# Substitutions in a minibinder against an archaeal exosome protein

The target is an exosome protein from Archaea, possibly a single domain of it.

Target sequence: MNDKIEITVDAIVHATEDISKIFQAFEILELQEDDFTINETTGHFDNPIVMLNAKIVKKQALNFLKRLIELLPQEQIDELIDEIEERTVDSRFHMRLDKQELVKGNVTISEKDTIKLKIHTPIYNKKDTVKTFTEIFQIAN

Starting binder sequence: SAVVELIQEPDFLEKLKKIETYEEFMKYLKSKGKKGLAFYFYFDEFVDDEGGFEPEEEEPEKQEAYFKKFIEKKLPELEEEKAALQ

Computed backbone of the complex, before any changes:
Amino acid sequence: MNDKIEITVDAIVHATEDISKIFQAFEILELQEDDFTINETTGHFDNPIVMLNAKIVKKQALNFLKRLIELLPQEQIDELIDEIEERTVDSRFHMRLDKQELVKGNVTISEKDTIKLKIHTPIYNKKDTVKTFTEIFQIAN
Amino acid sequence: SAVVELIQEPDFLEKLKKIETYEEFMKYLKSKGKKGLAFYFYFDEFVDDEGGFEPEEEEPEKQEAYFKKFIEKKLPELEEEKAALQ
């Protein structure tokens, strides 16, 4: 497997959410609390929000991908593969997970209240983009 | 390439100028199928470059601001790119 894979994970924790449950949710993808950079900031009218950012590489990135692919519904994996060209910007593949479903232990793609994932790998020839990410999404199988 | 194909459509950039809300923007992109999906991630990269991830539930005004900033900064660039392809 290509050990130059980098994955960024971004999530927002709202003031009404329990951050400990959010960290517990990420454990099913083999991320721990200390893998995250935690930034407190303010939203509109100084409401507190917490921004979580993780950058994972090498073995941890491979383990993350294996768990992600194992837990995603196969039909969603097929859709991601079909959409590689659209989801890839500058060698970074974009996808989003449902944050509240992850808290419940479920890994599924969503467009609302999401965890943002970007999977980067060196692609020196644009014609290799589909092949490269297809192989990534077939890693656990 | 899908973004380039989309901006070459005769009405796409003119429709973007008329869209007033983020909700309308997302609905319009969804109507464009896979090309719209590609354009969404082009927009998403812009948001990341401008300051990072925006929560939909707590910051709806920032979603609107990023959309308007995108139209203000990126639409002229896309119009120049379309013109250069002729």
């Amino acid at each position: 497997m290509n050990d130059k894979i980098e994955i960024t994970v971004d999530a927002i924790v709202h003031a009404t959410e329990d951050i400990s449950k959010i960290f517990q949710a990420f454990e099913i993808l083999e991320l721990q609390e200390d893998d995250f950079t935690i930034n407190e900031t303010t939203g509109h009218f100084d409401n507190p929000i917490v921004m979580l950012n993780a950058k994972i590489v090498k073995k941890q990135a491979l383990n993350f991908l294996k768990r992600l692919i194992e837990l995603l519904p196969q039909e969603q994996i097929d859709e991601l593969i079909d959409e590689i060209e659209e989801r890839t910007v500058d060698s970074r593949f974009h996808m989003r997970l449902d944050k509240q479903e992850l808290v419940k232990g479920n890994v599924t793609i969503s467009e609302k209240d999401t965890i943002k994932l970007k999977i980067h790998t060196p692609i020196y020839n644009k014609k290799d983009t589909v092949k490269t990410f297809t192989e990534i999404f077939q890693i656990a199988n | 390439s899908a973004v380039v194909e989309l901006i070459q459509e005769p009405d796409f950039l003119e429709k973007l100028k008329k869209i007033e809300t983020y909700e309308e923007f997302m609905k319009y992109l969804k109507s464009k199928g896979k090309k719209g999906l590609a354009f969404y991630f082009y927009f998403d990269e812009f948001v990341d470059d401008e300051g990072g991830f925006e929560p939909e539930e707590e910051e709806p005004e920032k979603q609107e601001a990023y959309f308007k900033k995108f139209i203000e900064k990126k639409l002229p660039e896309l119009e120049e790119e379309k013109a250069a392809l002729q």

All structures are computed, and every outcome reflects a predicted interface score rather than a measurement.

## Round 1

Ala2→Leu/Glu45→Asp, in binder helices 1 and 4, scores far above the starting design and becomes the running best. Leu2 rests against target Glu85 and Glu86, where alanine makes no lasting contact. The shorter Asp45 gives up target Val89 but keeps the links to Arg92 and His94 and adds a salt bridge to Lys118. Either substitution, or both, could account for the gain.

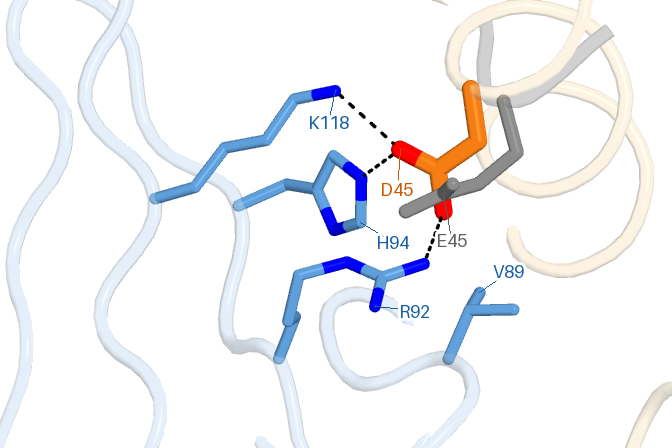
Glu45→Asp is shown with the old side chain gray, the new one orange, and target Val89, Arg92, His94 and Lys118 blue. Throughout, dashed lines are the polar contacts of just the one model drawn; the text follows the consensus of the predictions, so the two can differ.

## Round 2

Ala38→Arg, in helix 4, is predicted to destabilize the complex greatly. Alanine sits against target Glu86, whereas the variant cannot be placed reliably. The site probably lacks room for arginine, despite its complementary charge.

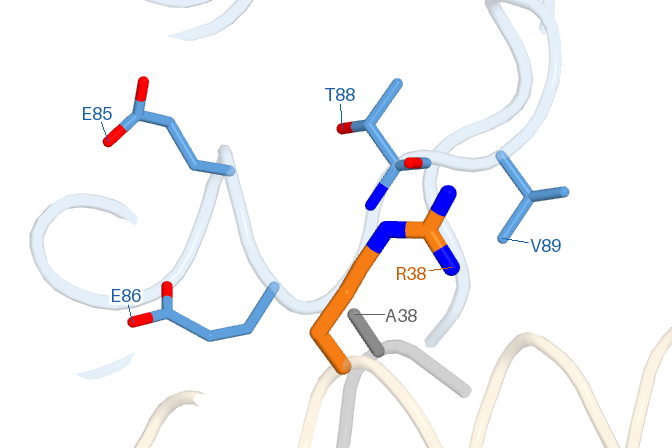
Ala38→Arg is shown with target Glu85, Glu86, Thr88 and Val89.

## Round 3

Leu2→Lys/Lys34→Asn, in helices 1 and 4, scores far below the running best. Both original residues lie against target Glu86, and Leu2 also meets Glu85. No dependable binding mode emerges for the variant, and the effects of the two substitutions cannot be separated.

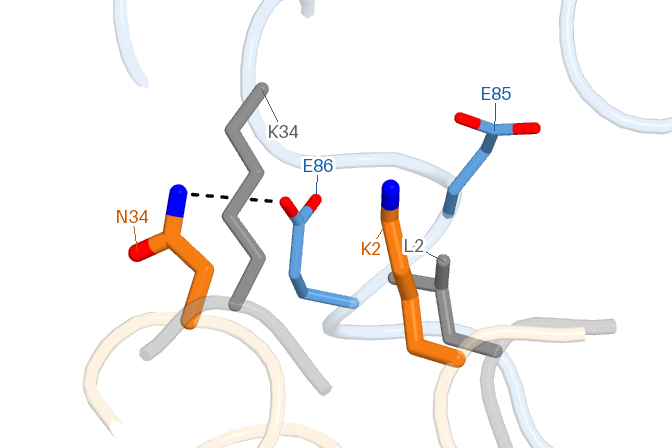
Leu2→Lys/Lys34→Asn is shown with target Glu85 and Glu86.

## Round 4

Phe53→Gln, in a binder loop, is far inferior by the score. Phenylalanine covers target strand residues Asp10, Ala11, Ile12 and Lys116, and its backbone hydrogen-bonds to that lysine. The binder shifts, leaving glutamine against target Met51 instead. This suggests that the aromatic ring anchors the loop.

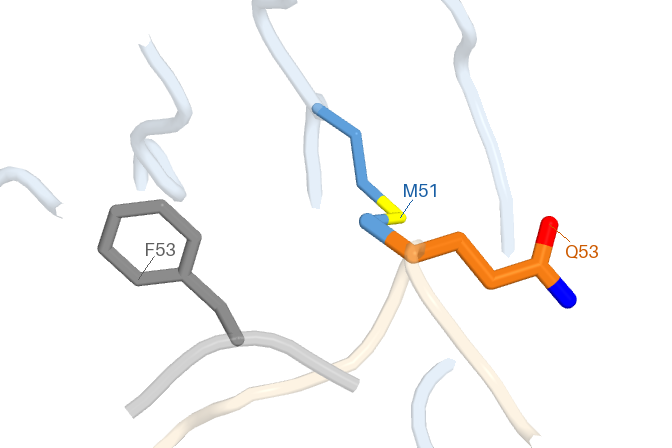
Phe53→Gln is shown with target Met51, the old binder overlaid on the new pose.

## Round 5

The loop substitutions Phe53→Glu/Glu54→Ala score far below the running best. The binder again moves, and its residue 53 ends up at target Met51. Alanine cannot reproduce the salt bridge from Glu54 to target Arg96 or its hydrogen bonds to Thr114. Since replacing the ring alone is already costly, the share due to Ala54 is unknown.

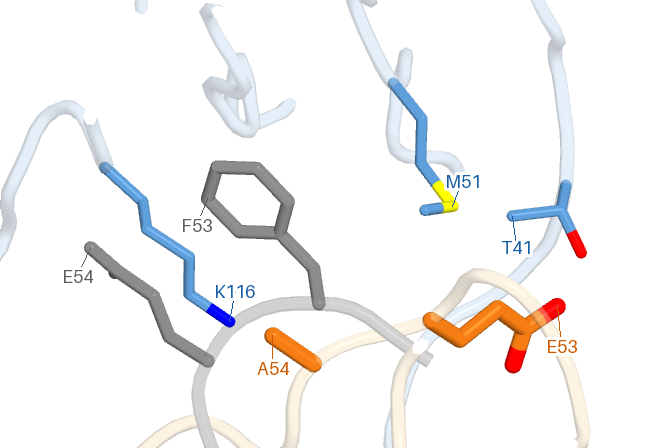
Phe53→Glu/Glu54→Ala is shown with target Thr41, Met51 and Lys116, the old binder overlaid on the new pose.

## Round 6

A large destabilization is predicted for Phe41→Glu, in helix 4. The ring lies against target Arg87 and His94, while the variant has no trustworthy placement. A carboxylate apparently cannot replace this broad packing surface, even near an arginine.

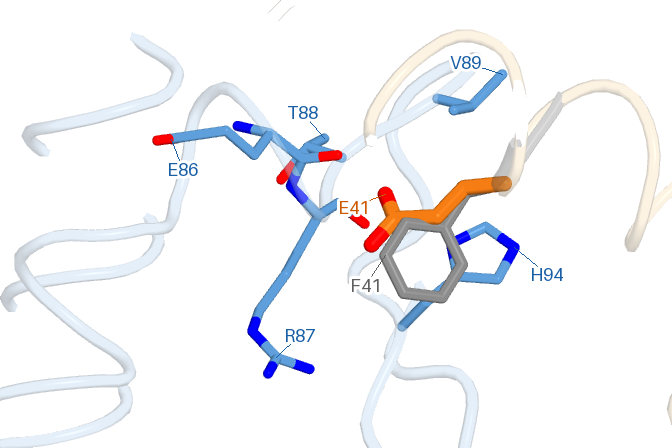
Phe41→Glu is shown with target Glu86, Arg87, Thr88, Val89 and His94, the variant overlaid on the earlier pose.

## Round 7

Gly51→Ser, in the loop, scores below the running best. Glycine only grazes target Met51, and serine has no persistent partner. Hydrogen bonds from binder Phe53 and Glu54 to target Lys116 and Thr114 disappear, so glycine may permit a loop shape that serine disfavors.

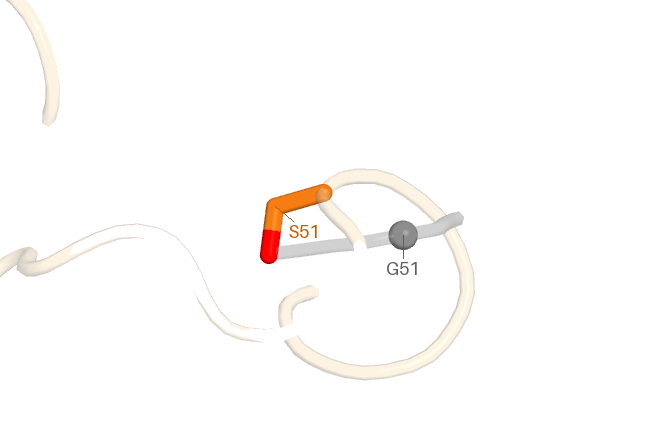
Gly51→Ser is shown with no target residue near enough to draw.

## Round 8

Leu37→Asn, in helix 4, is superior by the score and is carried forward. Asparagine preserves the packing against target Glu86 and adds a hydrogen bond to it, so an amide seems to suit this acidic neighbor. The two loop hydrogen bonds lost in round 7 vanish here too, indicating that their loss alone need not lower the score.

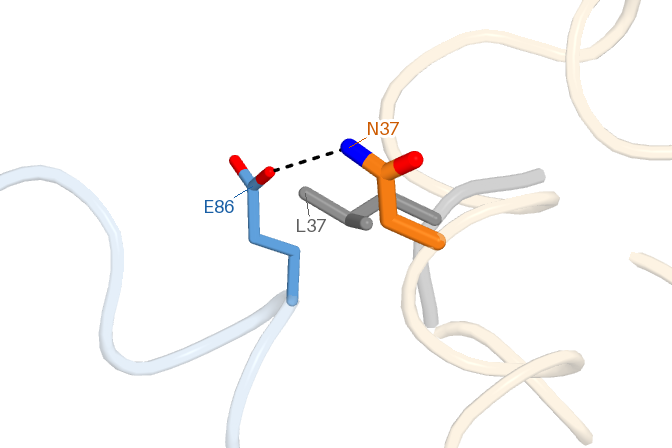
Leu37→Asn is shown with target Glu86.

## Round 9

Asp44→Leu, in helix 4, scores far below the new running best. Aspartate forms salt bridges with target Arg96, Lys116 and Lys118, whereas leucine merely brushes Arg96. Binder Tyr40 also loses its hydrogen bond to that arginine. The basic cluster appears to need a negative charge here.

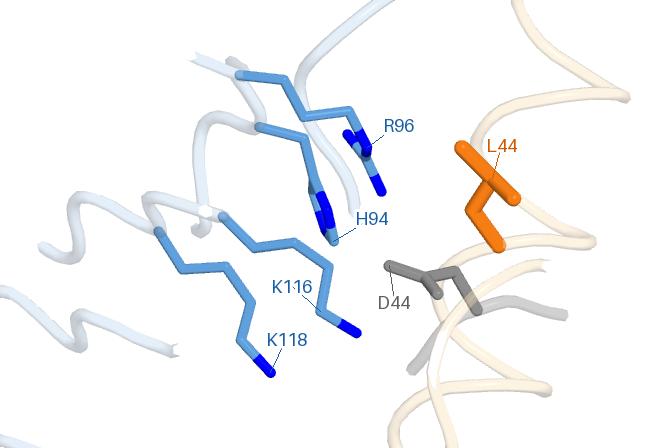
Asp44→Leu is shown with target His94, Arg96, Lys116 and Lys118.

## Round 10

By the score, Leu2→Ile in helix 1 is far inferior. Both isomers contact target Glu85 and Glu86, so the contacts do not explain the drop. Branching next to the backbone may fit this helical site less well.

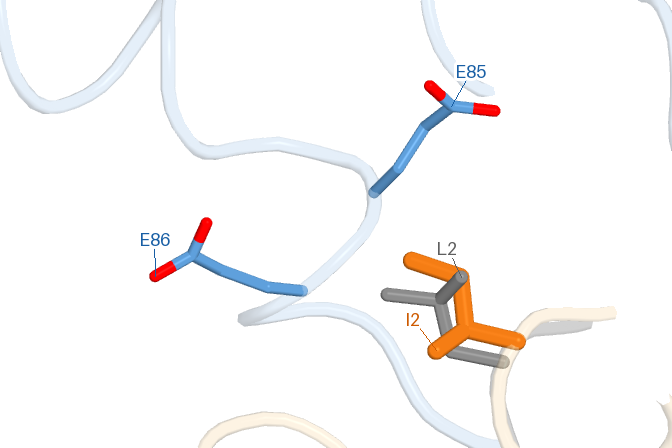
Leu2→Ile is shown with target Glu85 and Glu86.

## Round 11

Tyr42→Phe, in helix 4, is predicted to destabilize the complex. Either ring rests on target Val89, and no target contact accounts for the apparent value of the hydroxyl.

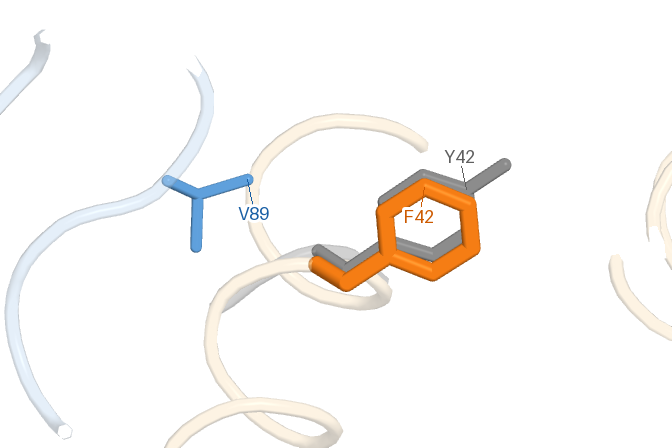
Tyr42→Phe is shown with target Val89.

## Round 12

Asp48→Trp, in helix 4, scores far below the running best. Aspartate pairs with target Lys116 and Lys118 but lies close to the like-charged Asp10. Tryptophan instead leans on target Asp10 and Met51. Packing by this bulky, rigid ring apparently fails to repay the lost lysine contacts.

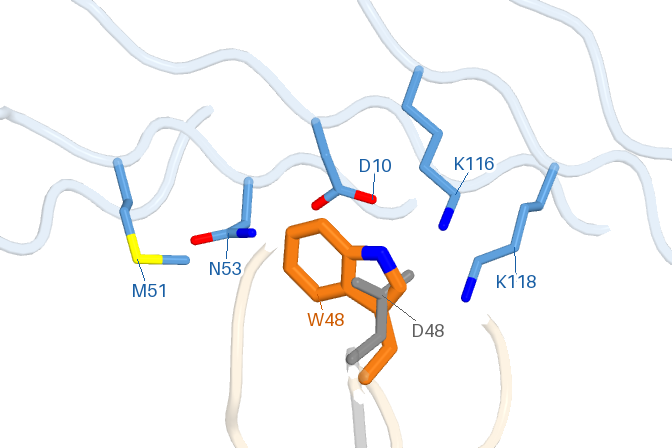
Asp48→Trp is shown with target Asp10, Met51, Asn53, Lys116 and Lys118.

## Round 13

Asp45→Asn, in helix 4, is predicted to destabilize the complex strongly. The amide retains the hydrogen bond to target His94 but forfeits the salt bridges to Arg92 and Lys118. Because size hardly changes, charge is the likely cause.

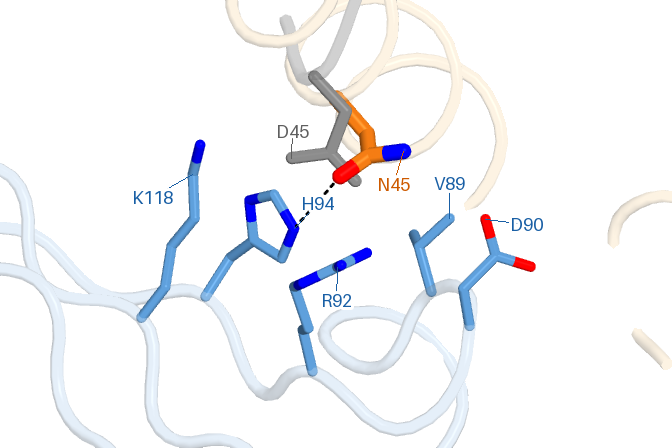
Asp45→Asn is shown with target Val89, Asp90, Arg92, His94 and Lys118.

## Round 14

The loop substitution Gly52→Tyr is inferior by the score. Both residues make only glancing contact with target Met51. The ring thus adds little packing and may restrict the backbone.

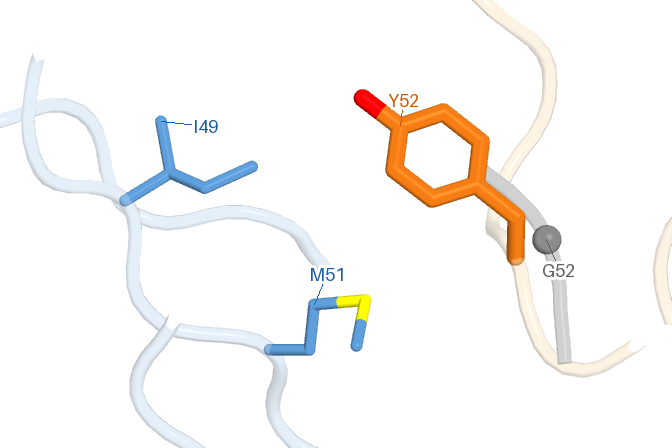
Gly52→Tyr is shown with target Ile49 and Met51.

## Round 15

Asp48→Met, in helix 4, scores far above the running best and replaces it. Methionine gives up the salt bridges to target Lys116 and Lys118, but packs against Asp10 and Lys116 without repelling the acid. The backbone of binder Phe53 also regains its hydrogen bond to target Lys116. Tryptophan removes the repulsion too, so the advantage probably depends on the fit of a slender, flexible side chain.

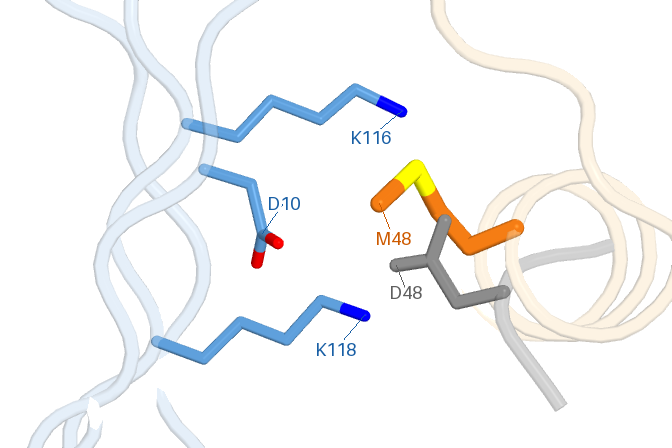
Asp48→Met is shown with target Asp10, Lys116 and Lys118.

## Round 16

Glu57→Ile, in the loop, is far inferior to the new running best by the score. Glutamate only skims target Lys112, and isoleucine makes no lasting contact. However, binder Glu54 loses its packing and hydrogen bonds with target Thr114, suggesting an indirect effect through loop shape.

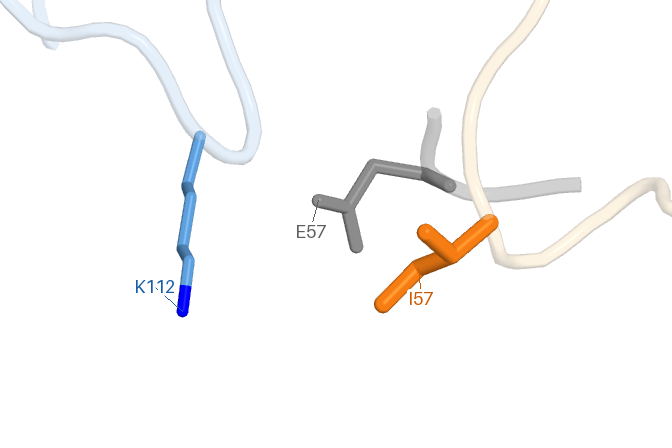
Glu57→Ile is shown with target Lys112.

## Round 17

Pro55→Gln, also in the loop, scores far below the running best. Proline scarcely reaches target Arg96, while glutamine contacts Asp113 and hydrogen-bonds to the Thr114 backbone. Meanwhile, target Lys116 loses its packing with binder Met48 and its hydrogen bond with binder Phe53. Proline's rigidity may support contacts worth more than those gained.

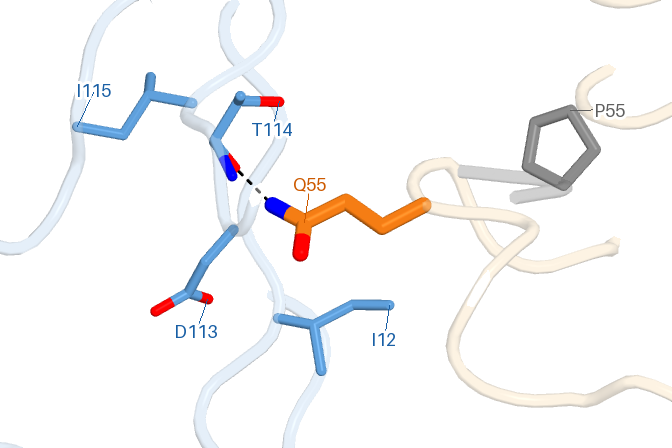
Pro55→Gln is shown with target Ile12, Asp113, Thr114 and Ile115, the old binder overlaid on the new pose.

## Final design and predicted preferences

The best design overall is that of round 15, which carries Ala2→Leu/Leu37→Asn/Glu45→Asp/Asp48→Met and scores far above the start.

Final binder sequence: SLVVELIQEPDFLEKLKKIETYEEFMKYLKSKGKKGNAFYFYFDDFVMDEGGFEPEEEEPEKQEAYFKKFIEKKLPELEEEKAALQ

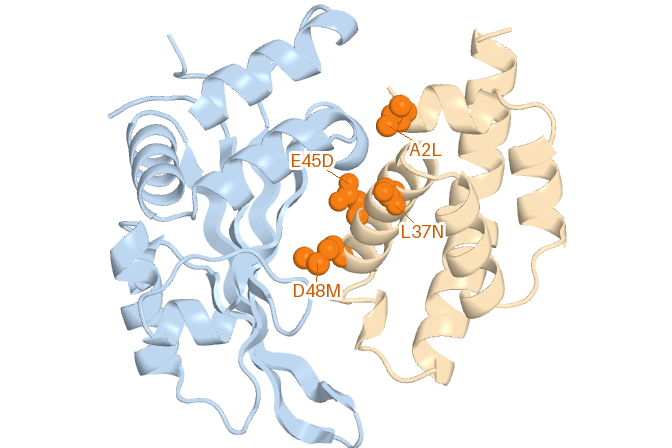
The final complex is shown with the target pale blue, the binder pale orange, and side chains that differ from the start as orange spheres.

The predictions favor acidic side chains at binder positions 44 and 45, facing target Arg92, Arg96, Lys116 and Lys118. At binder position 48, where this basic patch meets target Asp10, neutral, flexible methionine is preferred. Binder Phe41 and Phe53 appear to be aromatic anchors, the first on target Arg87 and His94, the second on Asp10 to Ile12 and Lys116. Around target Glu86, the favored binder residues are Leu2 for packing, Asn37 for hydrogen bonding and the small Ala38. Tyrosine is preferred at binder position 42, over target Val89.

In the binder, the predictions disfavor neutralizing Asp44 or Asp45, making the aromatic anchors polar, and placing isoleucine at 2, arginine at 38 or tryptophan at 48. They also favor keeping Gly51, Gly52, Pro55 and Glu57, which hardly contact the target but may shape the loop that presents Phe53 and Glu54.